# Side-chain swaps in a minibinder against a VOC domain-containing protein

Our target is a VOC domain-containing protein: MPPSRREAAPRHPYGGPRIAPGVAAADDRDMVIGAHVILYTRDAEADRAFLRDVLGFEHVDAGGGWLIFKLPPAEVATHPTEGEPGVELYLMCEDLAQTLLDLEDKGVQVTRAIEEQHWGLLAAIRLPSGTELPLYEPRHPTAYDISP

Our starting minibinder is: GLTEAEEIKLKNFQFALRTFREVLNSGLSEEEKEEKLERLLDQMANAYERFEALAGEEGAADLRRALQELAEEFEEVRRRYRRRQ

Predicted complex (target, then binder):
Amino acid sequence: MPPSRREAAPRHPYGGPRIAPGVAAADDRDMVIGAHVILYTRDAEADRAFLRDVLGFEHVDAGGGWLIFKLPPAEVATHPTEGEPGVELYLMCEDLAQTLLDLEDKGVQVTRAIEEQHWGLLAAIRLPSGTELPLYEPRHPTAYDISP
Amino acid sequence: GLTEAEEIKLKNFQFALRTFREVLNSGLSEEEKEEKLERLLDQMANAYERFEALAGEEGAADLRRALQELAEEFEEVRRRYRRRQ
Repeated sequence: MPPSRREAAPRHPYGGPRIAPGVAAADDRDMVIGAHVILYTRDAEADRAFLRDVLGFEHVDAGGGWLIFKLPPAEVATHPTEGEPGVELYLMCEDLAQTLLDLEDKGVQVTRAIEEQHWGLLAAIRLPSGTELPLYEPRHPTAYDISP
Repeated sequence: GLTEAEEIKLKNFQFALRTFREVLNSGLSEEEKEEKLERLLDQMANAYERFEALAGEEGAADLRRALQELAEEFEEVRRRYRRRQ
């Protein structure tokens, strides 16, 4: 079960001649270094407290109490729609049934019952601001299982 | 009947019962079953009480019976594991 060790040699075939260590593929691989998700809410302080105290996310303070939370690993997928295009955030969990019971014990409202689909289990909760937040238990390999 | 919020609680409880039964009847070791199910059973008992408060004792009777049945089956697994300790 250990993560596969990456051999140094295969990384230099991308698009041509070998580039010196420390500079290799920087022009392609460093174009995007992560994601920054913004929840526009009617009560940002209450939602920050929820992320900190109920979900237990680690954070930094960017000054004056502006907390920026560390998310667990993330992935992105695309789906066709005939409706309004958009972006959604689903927080993933390992065991959705137990997670929802835990959250209910803490007074969190579940707004959508678990729905079983072939790609996973889906539910939703309500944040203190009133915003609905989907929760997801995948039944597919996740992108962060890919060896670095 | 039930309000929308009560229906959500019922469906999620029923899903938890299904999950419990699947783990209980799985090929996992008795130690693994104890680790996974002890917490889930406690949380289901709490959820049952919340549902009973909304639906009444008679309205929750089927769920109580199902939960009691699973708890008894789990206790047998727990006893076998502890005898091997």

Every structure and every effect on binding here is a computer prediction, and none has been measured.

## Round 1: F15→R

For F15→R, the predicted change in binding is a decrease from the starting design. In the binder's first helix, F15 rests its ring against the target's I114 and L121. With arginine there, the binder cannot be placed reliably, presumably because a charged group suits those hydrophobic neighbours poorly. The start remains our reference, meaning the best design so far, on which each new variant is built.

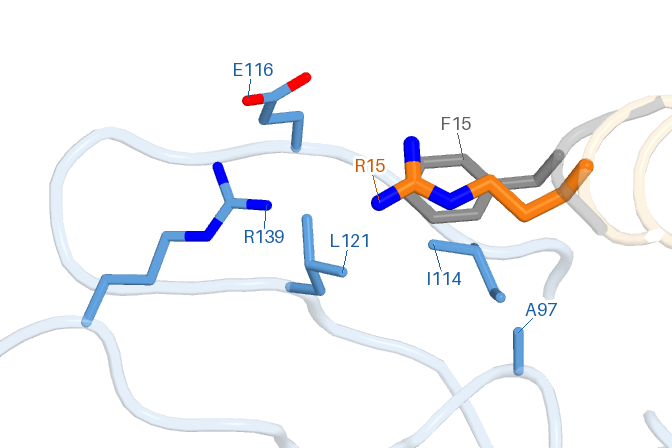
F15→R, with the old side chain in gray, the new one in orange, and target residues A97, I114, E116, L121 and R139 in blue. Throughout, dashed lines are the polar contacts of just the one model drawn; the discussion ignores those that don't recur across predictions.

## Round 2: T3→S

Next we take the T3→S variant, whose predicted binding is on par with the reference. Position 3 lies in a binder loop, where neither threonine nor serine keeps a lasting contact with the target. We leave T3 in place.

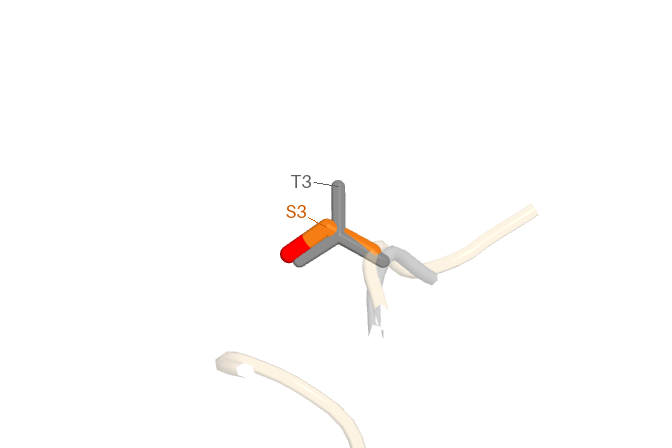
T3→S, with no target residue near enough to draw.

## Round 3: N46→R

When we apply N46→R, binding is expected to strengthen. N46, in the binder's second helix, only grazes the target's D105. Arginine lies against that aspartate and forms a salt bridge with it, so its longer reach and positive charge probably explain the gain. This variant becomes the reference.

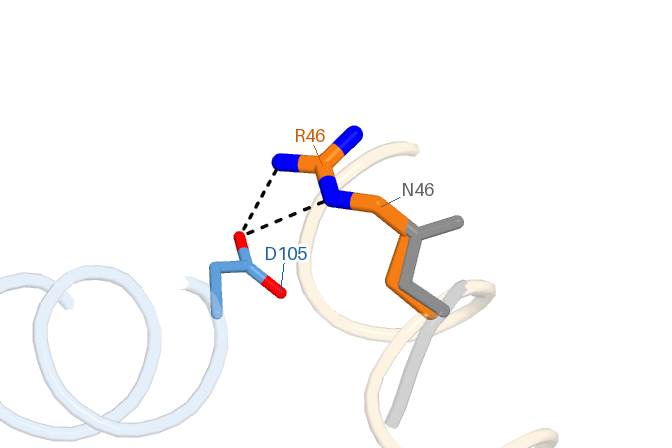
N46→R beside the target's D105.

## Round 4: I8→M and R46→N

I'd call I8→M with R46→N a predicted loss for binding. In the first helix, methionine keeps the contacts I8 makes with the target's V110, T111 and A113, and adds R112. Asparagine at binder position 46 gives up the bridge to the target's D105. Undoing the previous round could account for the drop, so we cannot judge methionine separately. We keep neither swap.

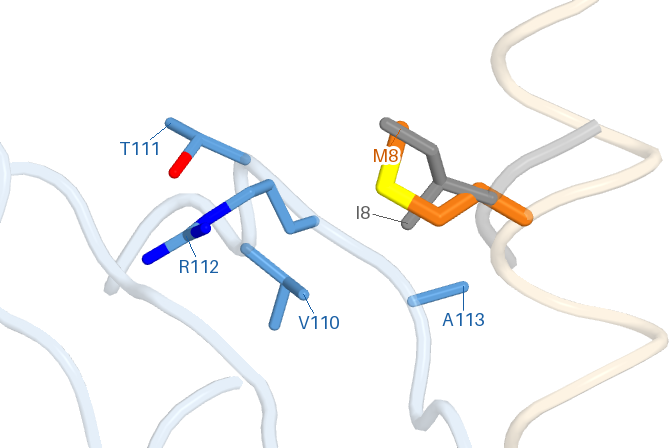
I8→M among target residues V110, T111, R112 and A113.

## Round 5: K36→N and L37→S

For K36→N with L37→S, the computed change in binding is essentially none. Both sit in the second helix, where K36 loses a glancing contact with the target's D95 and position 37 has no stable partner before or after. Nearby contacts reshuffle, with the binder's R39 and Q43 picking up D95 and Q43 releasing the target's D102. The reference stands.

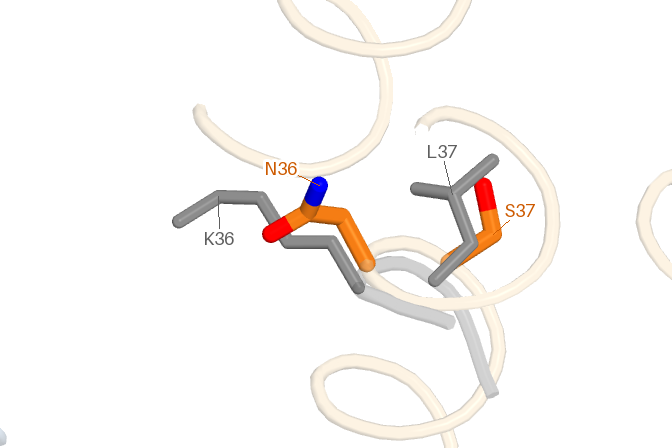
K36→N and L37→S, with the old binder laid onto the new pose and no target residue close enough to draw.

## Round 6: I8→S and R50→L

Now consider I8→S with R50→L, whose predicted binding is far weaker than the reference's. Serine hydrogen-bonds to the target's E104 and still touches V110, but lets go of T111 and A113. In the second helix, leucine cannot replace the salt bridges from R50 to the target's E104 and D105. The binder also shifts, and its N12 loses a hydrogen bond to the backbone of the target's I114. Either swap could be responsible, and we discard both.

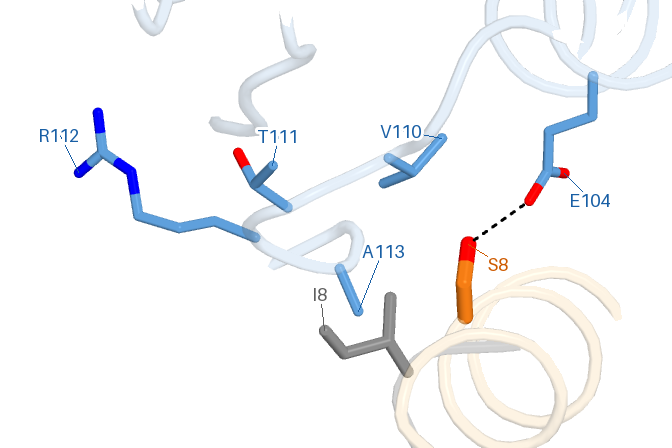
I8→S with target residues E104, V110, T111, R112 and A113.

## Round 7: R46→L and R50→V

With R46→L and R50→V applied, binding is expected to weaken sharply. Both arginines pair with the target's D105, and R50 also pairs with its E104. The variant yields no trustworthy arrangement to inspect, but my inference is that hydrophobic side chains leave this acidic patch without partners. The arginines stay.

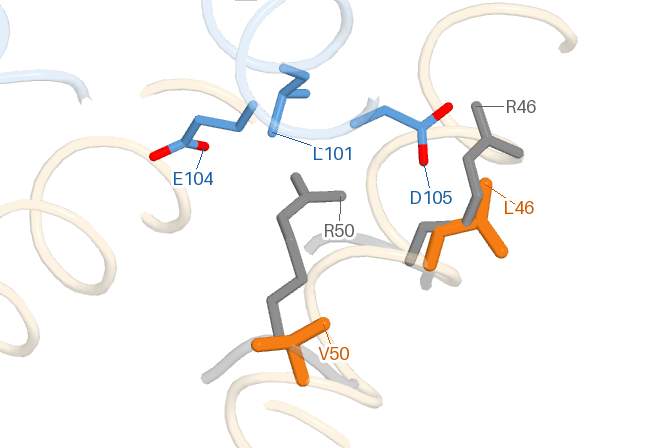
R46→L and R50→V with the target's L101, E104 and D105.

## Round 8: I8→V and N12→H

I'd put I8→V with N12→H down as a loser for predicted binding. The shorter valine keeps the target's V110 and A113 but misses T111. Histidine, a turn further along the first helix, touches the target's A97, L100, L101 and I114, yet lacks asparagine's hydrogen bond to the I114 backbone. The added packing apparently fails to cover the losses, though we cannot divide the blame. The reference is unchanged.

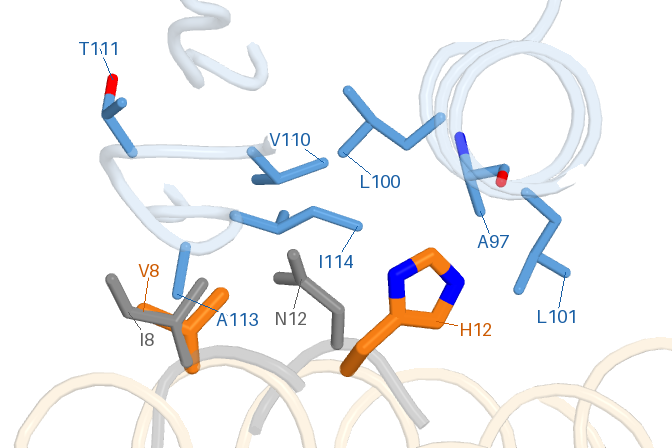
I8→V and N12→H with target residues A97, L100, L101, V110, T111, A113 and I114.

## Round 9: K9→A and T19→M

For K9→A with T19→M, both in the first helix, we predict no real change in binding. Alanine removes a salt bridge to the target's E104, while methionine trades a faint contact with the target's A97 for one with R139. The K9 bridge may be dispensable, or a new one from the binder's R39 to the target's D95 may compensate. Neither swap goes forward.

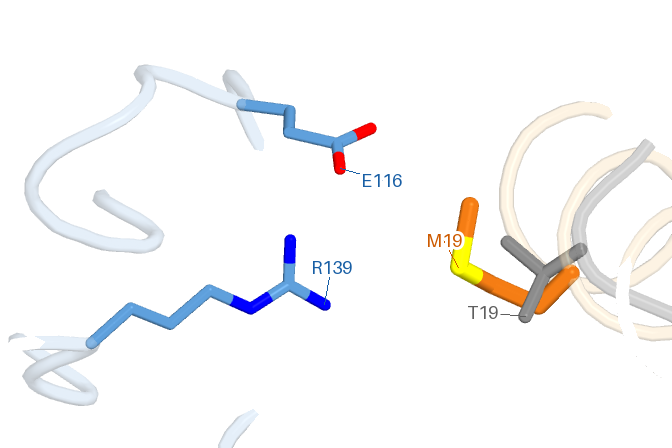
T19→M near the target's E116 and R139, with the old binder laid onto the new pose.

## Round 10: I8→L and K36→H

Here the variant is I8→L with K36→H, and its modelled binding falls far below the reference's. Leucine retains the target's V110, T111 and A113 and adds R112. Histidine brushes the target's Q98 where lysine brushes D95. These contacts do not explain so large a drop, and we set the pair aside.

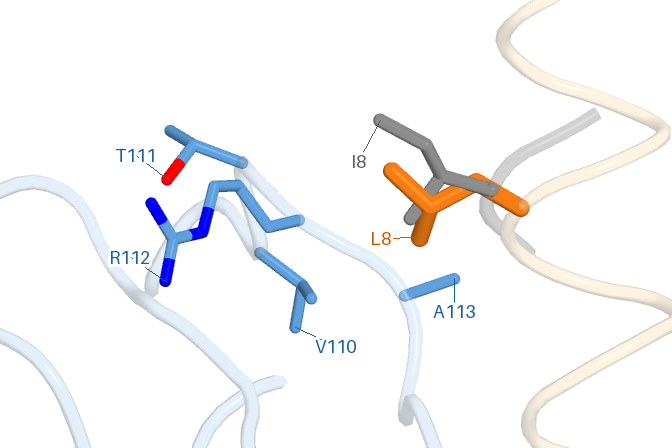
I8→L against target residues V110, T111, R112 and A113.

## Round 11: R50→K and L70→A

When we make R50→K and L70→A, binding is predicted to strengthen greatly. Lysine keeps the salt bridge to the target's D105, loses the one to E104, and lies against both E104 and L101. The binder's R46 now meets L101 too, hydrogen-bonding to its backbone, and the binder's Q43 moves a hydrogen bond from the target's D102 to D95.

Position 70, in the third helix, has no regular contact with the target. The slimmer lysine may let the second helix settle better, but an indirect effect of alanine remains possible. Both swaps enter the new reference.

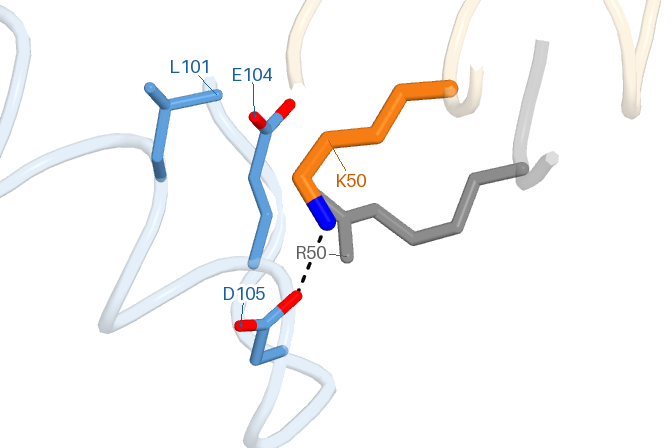
R50→K beside the target's L101, E104 and D105.

## Round 12: K11→A and A16→L

I'd call K11→A with A16→L a winner for predicted binding. Both are in the first helix. Alanine reduces position 11 to a light touch on the target's A113, and leucine just reaches the target's A97, with which A16 has no stable contact. Extra hydrophobic bulk there might help, but such faint contacts leave the cause open. We carry both forward.

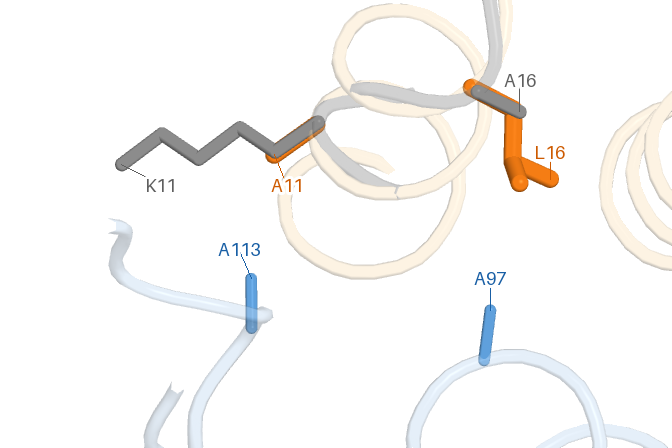
K11→A and A16→L with the target's A97 and A113.

## Round 13: I8→M and K50→L

For I8→M with K50→L, the computed effect on binding is a decrease. Methionine exchanges the target's T111 for R112. Leucine still touches the target's E104 but loses L101 and the salt bridge to D105. The missing charge is a plausible cause, although methionine again arrives with a second swap. We retain I8 and K50.

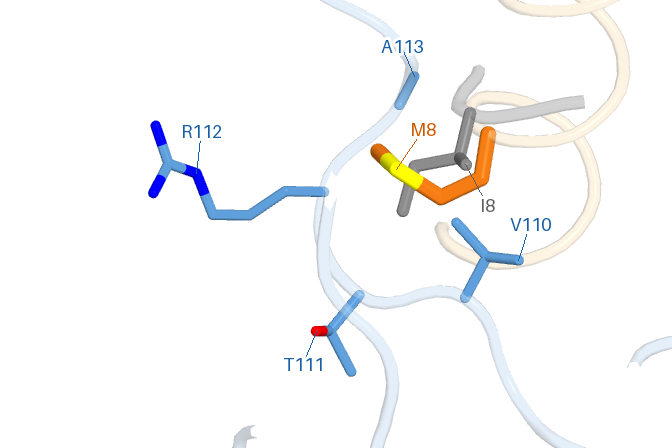
I8→M with target residues V110, T111, R112 and A113.

## Round 14: T3→S

We now assess T3→S on the current reference, and predicted binding comes out about level. As before, this binder loop position has no consistent partner on the target with either side chain. Threonine stays.

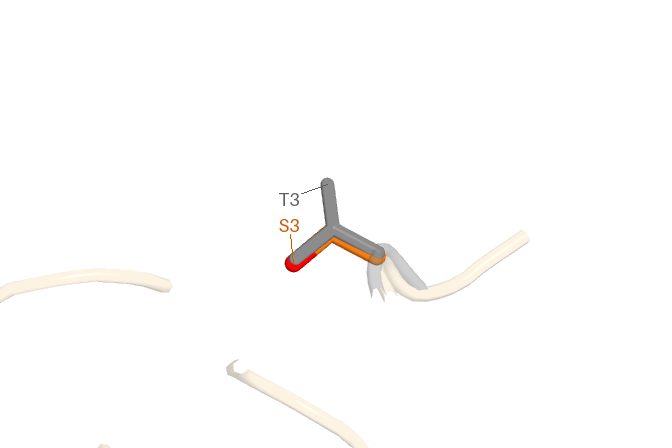
T3→S, with no target residue within drawing distance.

## Round 15: R46→W and K50→Y

Once R46→W and K50→Y go in, binding is expected to become far weaker. Tryptophan still leans on the target's L101 but loses arginine's hydrogen bond to that backbone and its salt bridges to D102 and D105. Tyrosine covers the target's L101, E104 and D105, with hydrogen bonds to D105 and the L101 backbone. Plenty of contact remains, yet both positive charges are gone, which suggests, like round 7, that charge matters here. We keep neither ring.

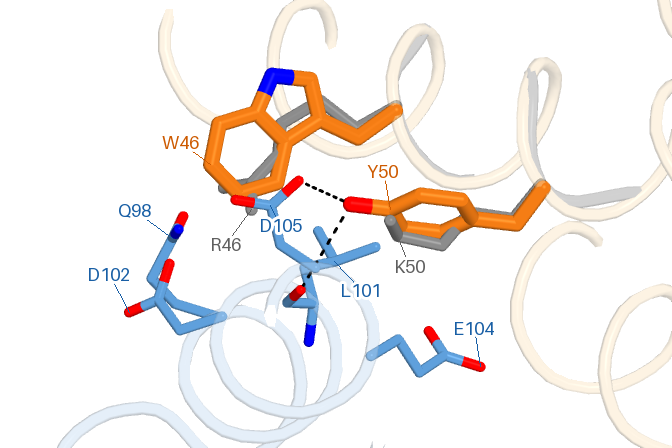
R46→W and K50→Y with target residues Q98, L101, D102, E104 and D105.

## Round 16: Q68→E and E73→D

I'd rate Q68→E with E73→D neutral for predicted binding. Both positions belong to the binder's third helix, and neither engages the target before or after, which probably explains why the added negative charge matters little. The reference holds.

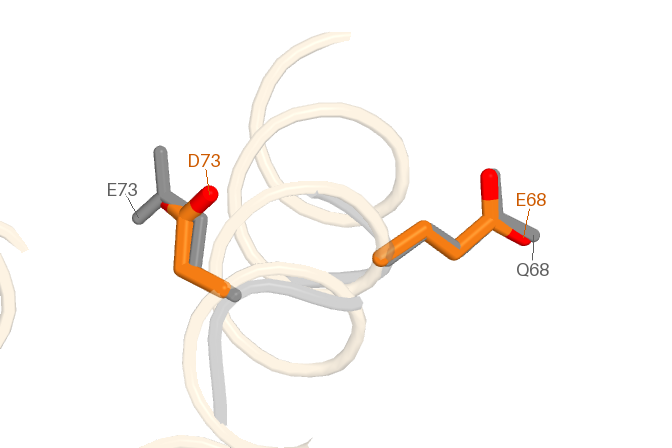
Q68→E and E73→D, with no target residue close enough to show.

## Round 17: L16→Y and R39→P

For L16→Y with R39→P, the predicted change in binding is a large decrease. Tyrosine gains packing against the target's A97, L101 and I114. Proline removes a salt bridge to the target's D95, and the binder's Q43 loses its hydrogen bond there too. Proline lacks the backbone hydrogen-bond donor a helix needs, so I suspect it disturbs the second helix, though tyrosine could also contribute. We drop both.

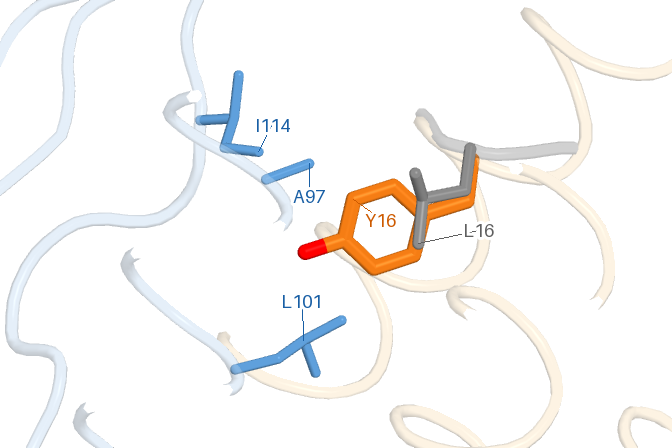
L16→Y with the target's A97, L101 and I114.

## Round 18: A11→V

Turning to the A11→V variant, we find its computed binding comparable to the reference's. Valine sits against the target's A113, which alanine only skims. The fuller contact brings no evident benefit, so packing from this position seems to count for little. We keep alanine.

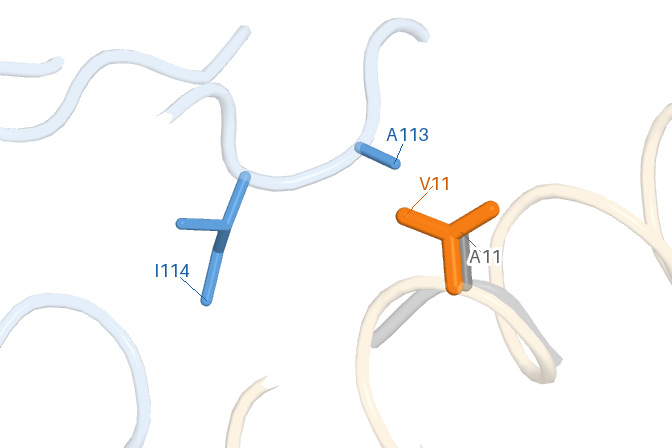
A11→V near the target's A113 and I114.

## Round 19: R18→N and Q43→Y

When R18→N and Q43→Y are applied, binding is expected to stay about the same. R18, in the first helix, pairs with the target's E116 in the starting design but has no stable partner by now, and asparagine has none either. In the second helix, tyrosine keeps a hydrogen bond to the target's D95, loses the one to Q98, and lies across D95, A97, Q98 and L101. Meanwhile the binder's R39 loses its salt bridge and its R46 loses the hydrogen bond to the target's backbone. Gains and losses may cancel, and the reference stays.

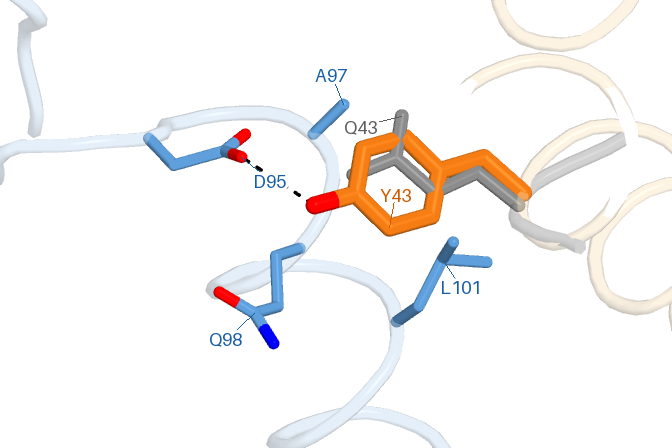
Q43→Y among target residues D95, A97, Q98 and L101.

## K11→A, A16→L, N46→R, R50→K and L70→A together

The best design in the series is the reference from round 12, predicted to bind far better than the start, with a confidently modelled interface.

Its sequence is: GLTEAEEIKLANFQFLLRTFREVLNSGLSEEEKEEKLERLLDQMARAYEKFEALAGEEGAADLRRALQEAAEEFEEVRRRYRRRQ

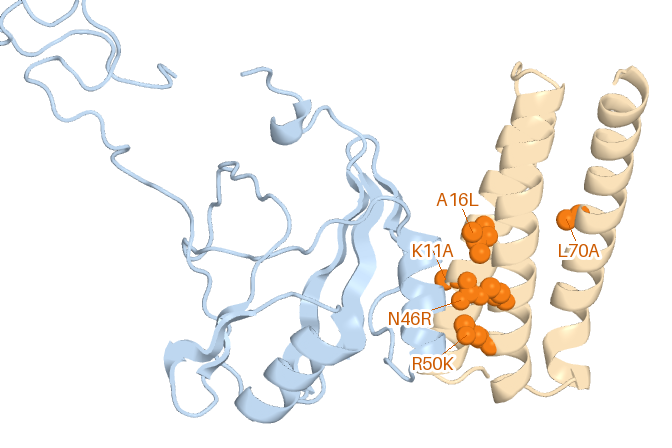
The whole final complex, with the target in pale blue, the binder in pale orange, and side chains that differ from the start as orange spheres.

So what does this target want? On the binder's first helix, the predictions favor isoleucine at 8 against the target's V110, T111 and A113, asparagine at 12 bonding to the backbone of the target's I114, and a hydrophobic ring at 15 against the target's I114 and L121. Every variant altering position 8 or 12 fares worse, though none isolates a single swap.

On the second helix, they favor long, positively charged side chains, arginine at 46 and lysine at 50, lying over the target's L101 and between them pairing with its D102 and D105. The binder's K9, R39 and Q43 add polar contacts that appear more negotiable, and the tested swaps at 3, 68 and 73 make little difference.

The predictions argue against arginine at binder position 15, against uncharged replacements at 46 and 50 and, less certainly, against proline within the second helix. They also caution us that more contacts need not mean stronger predicted binding.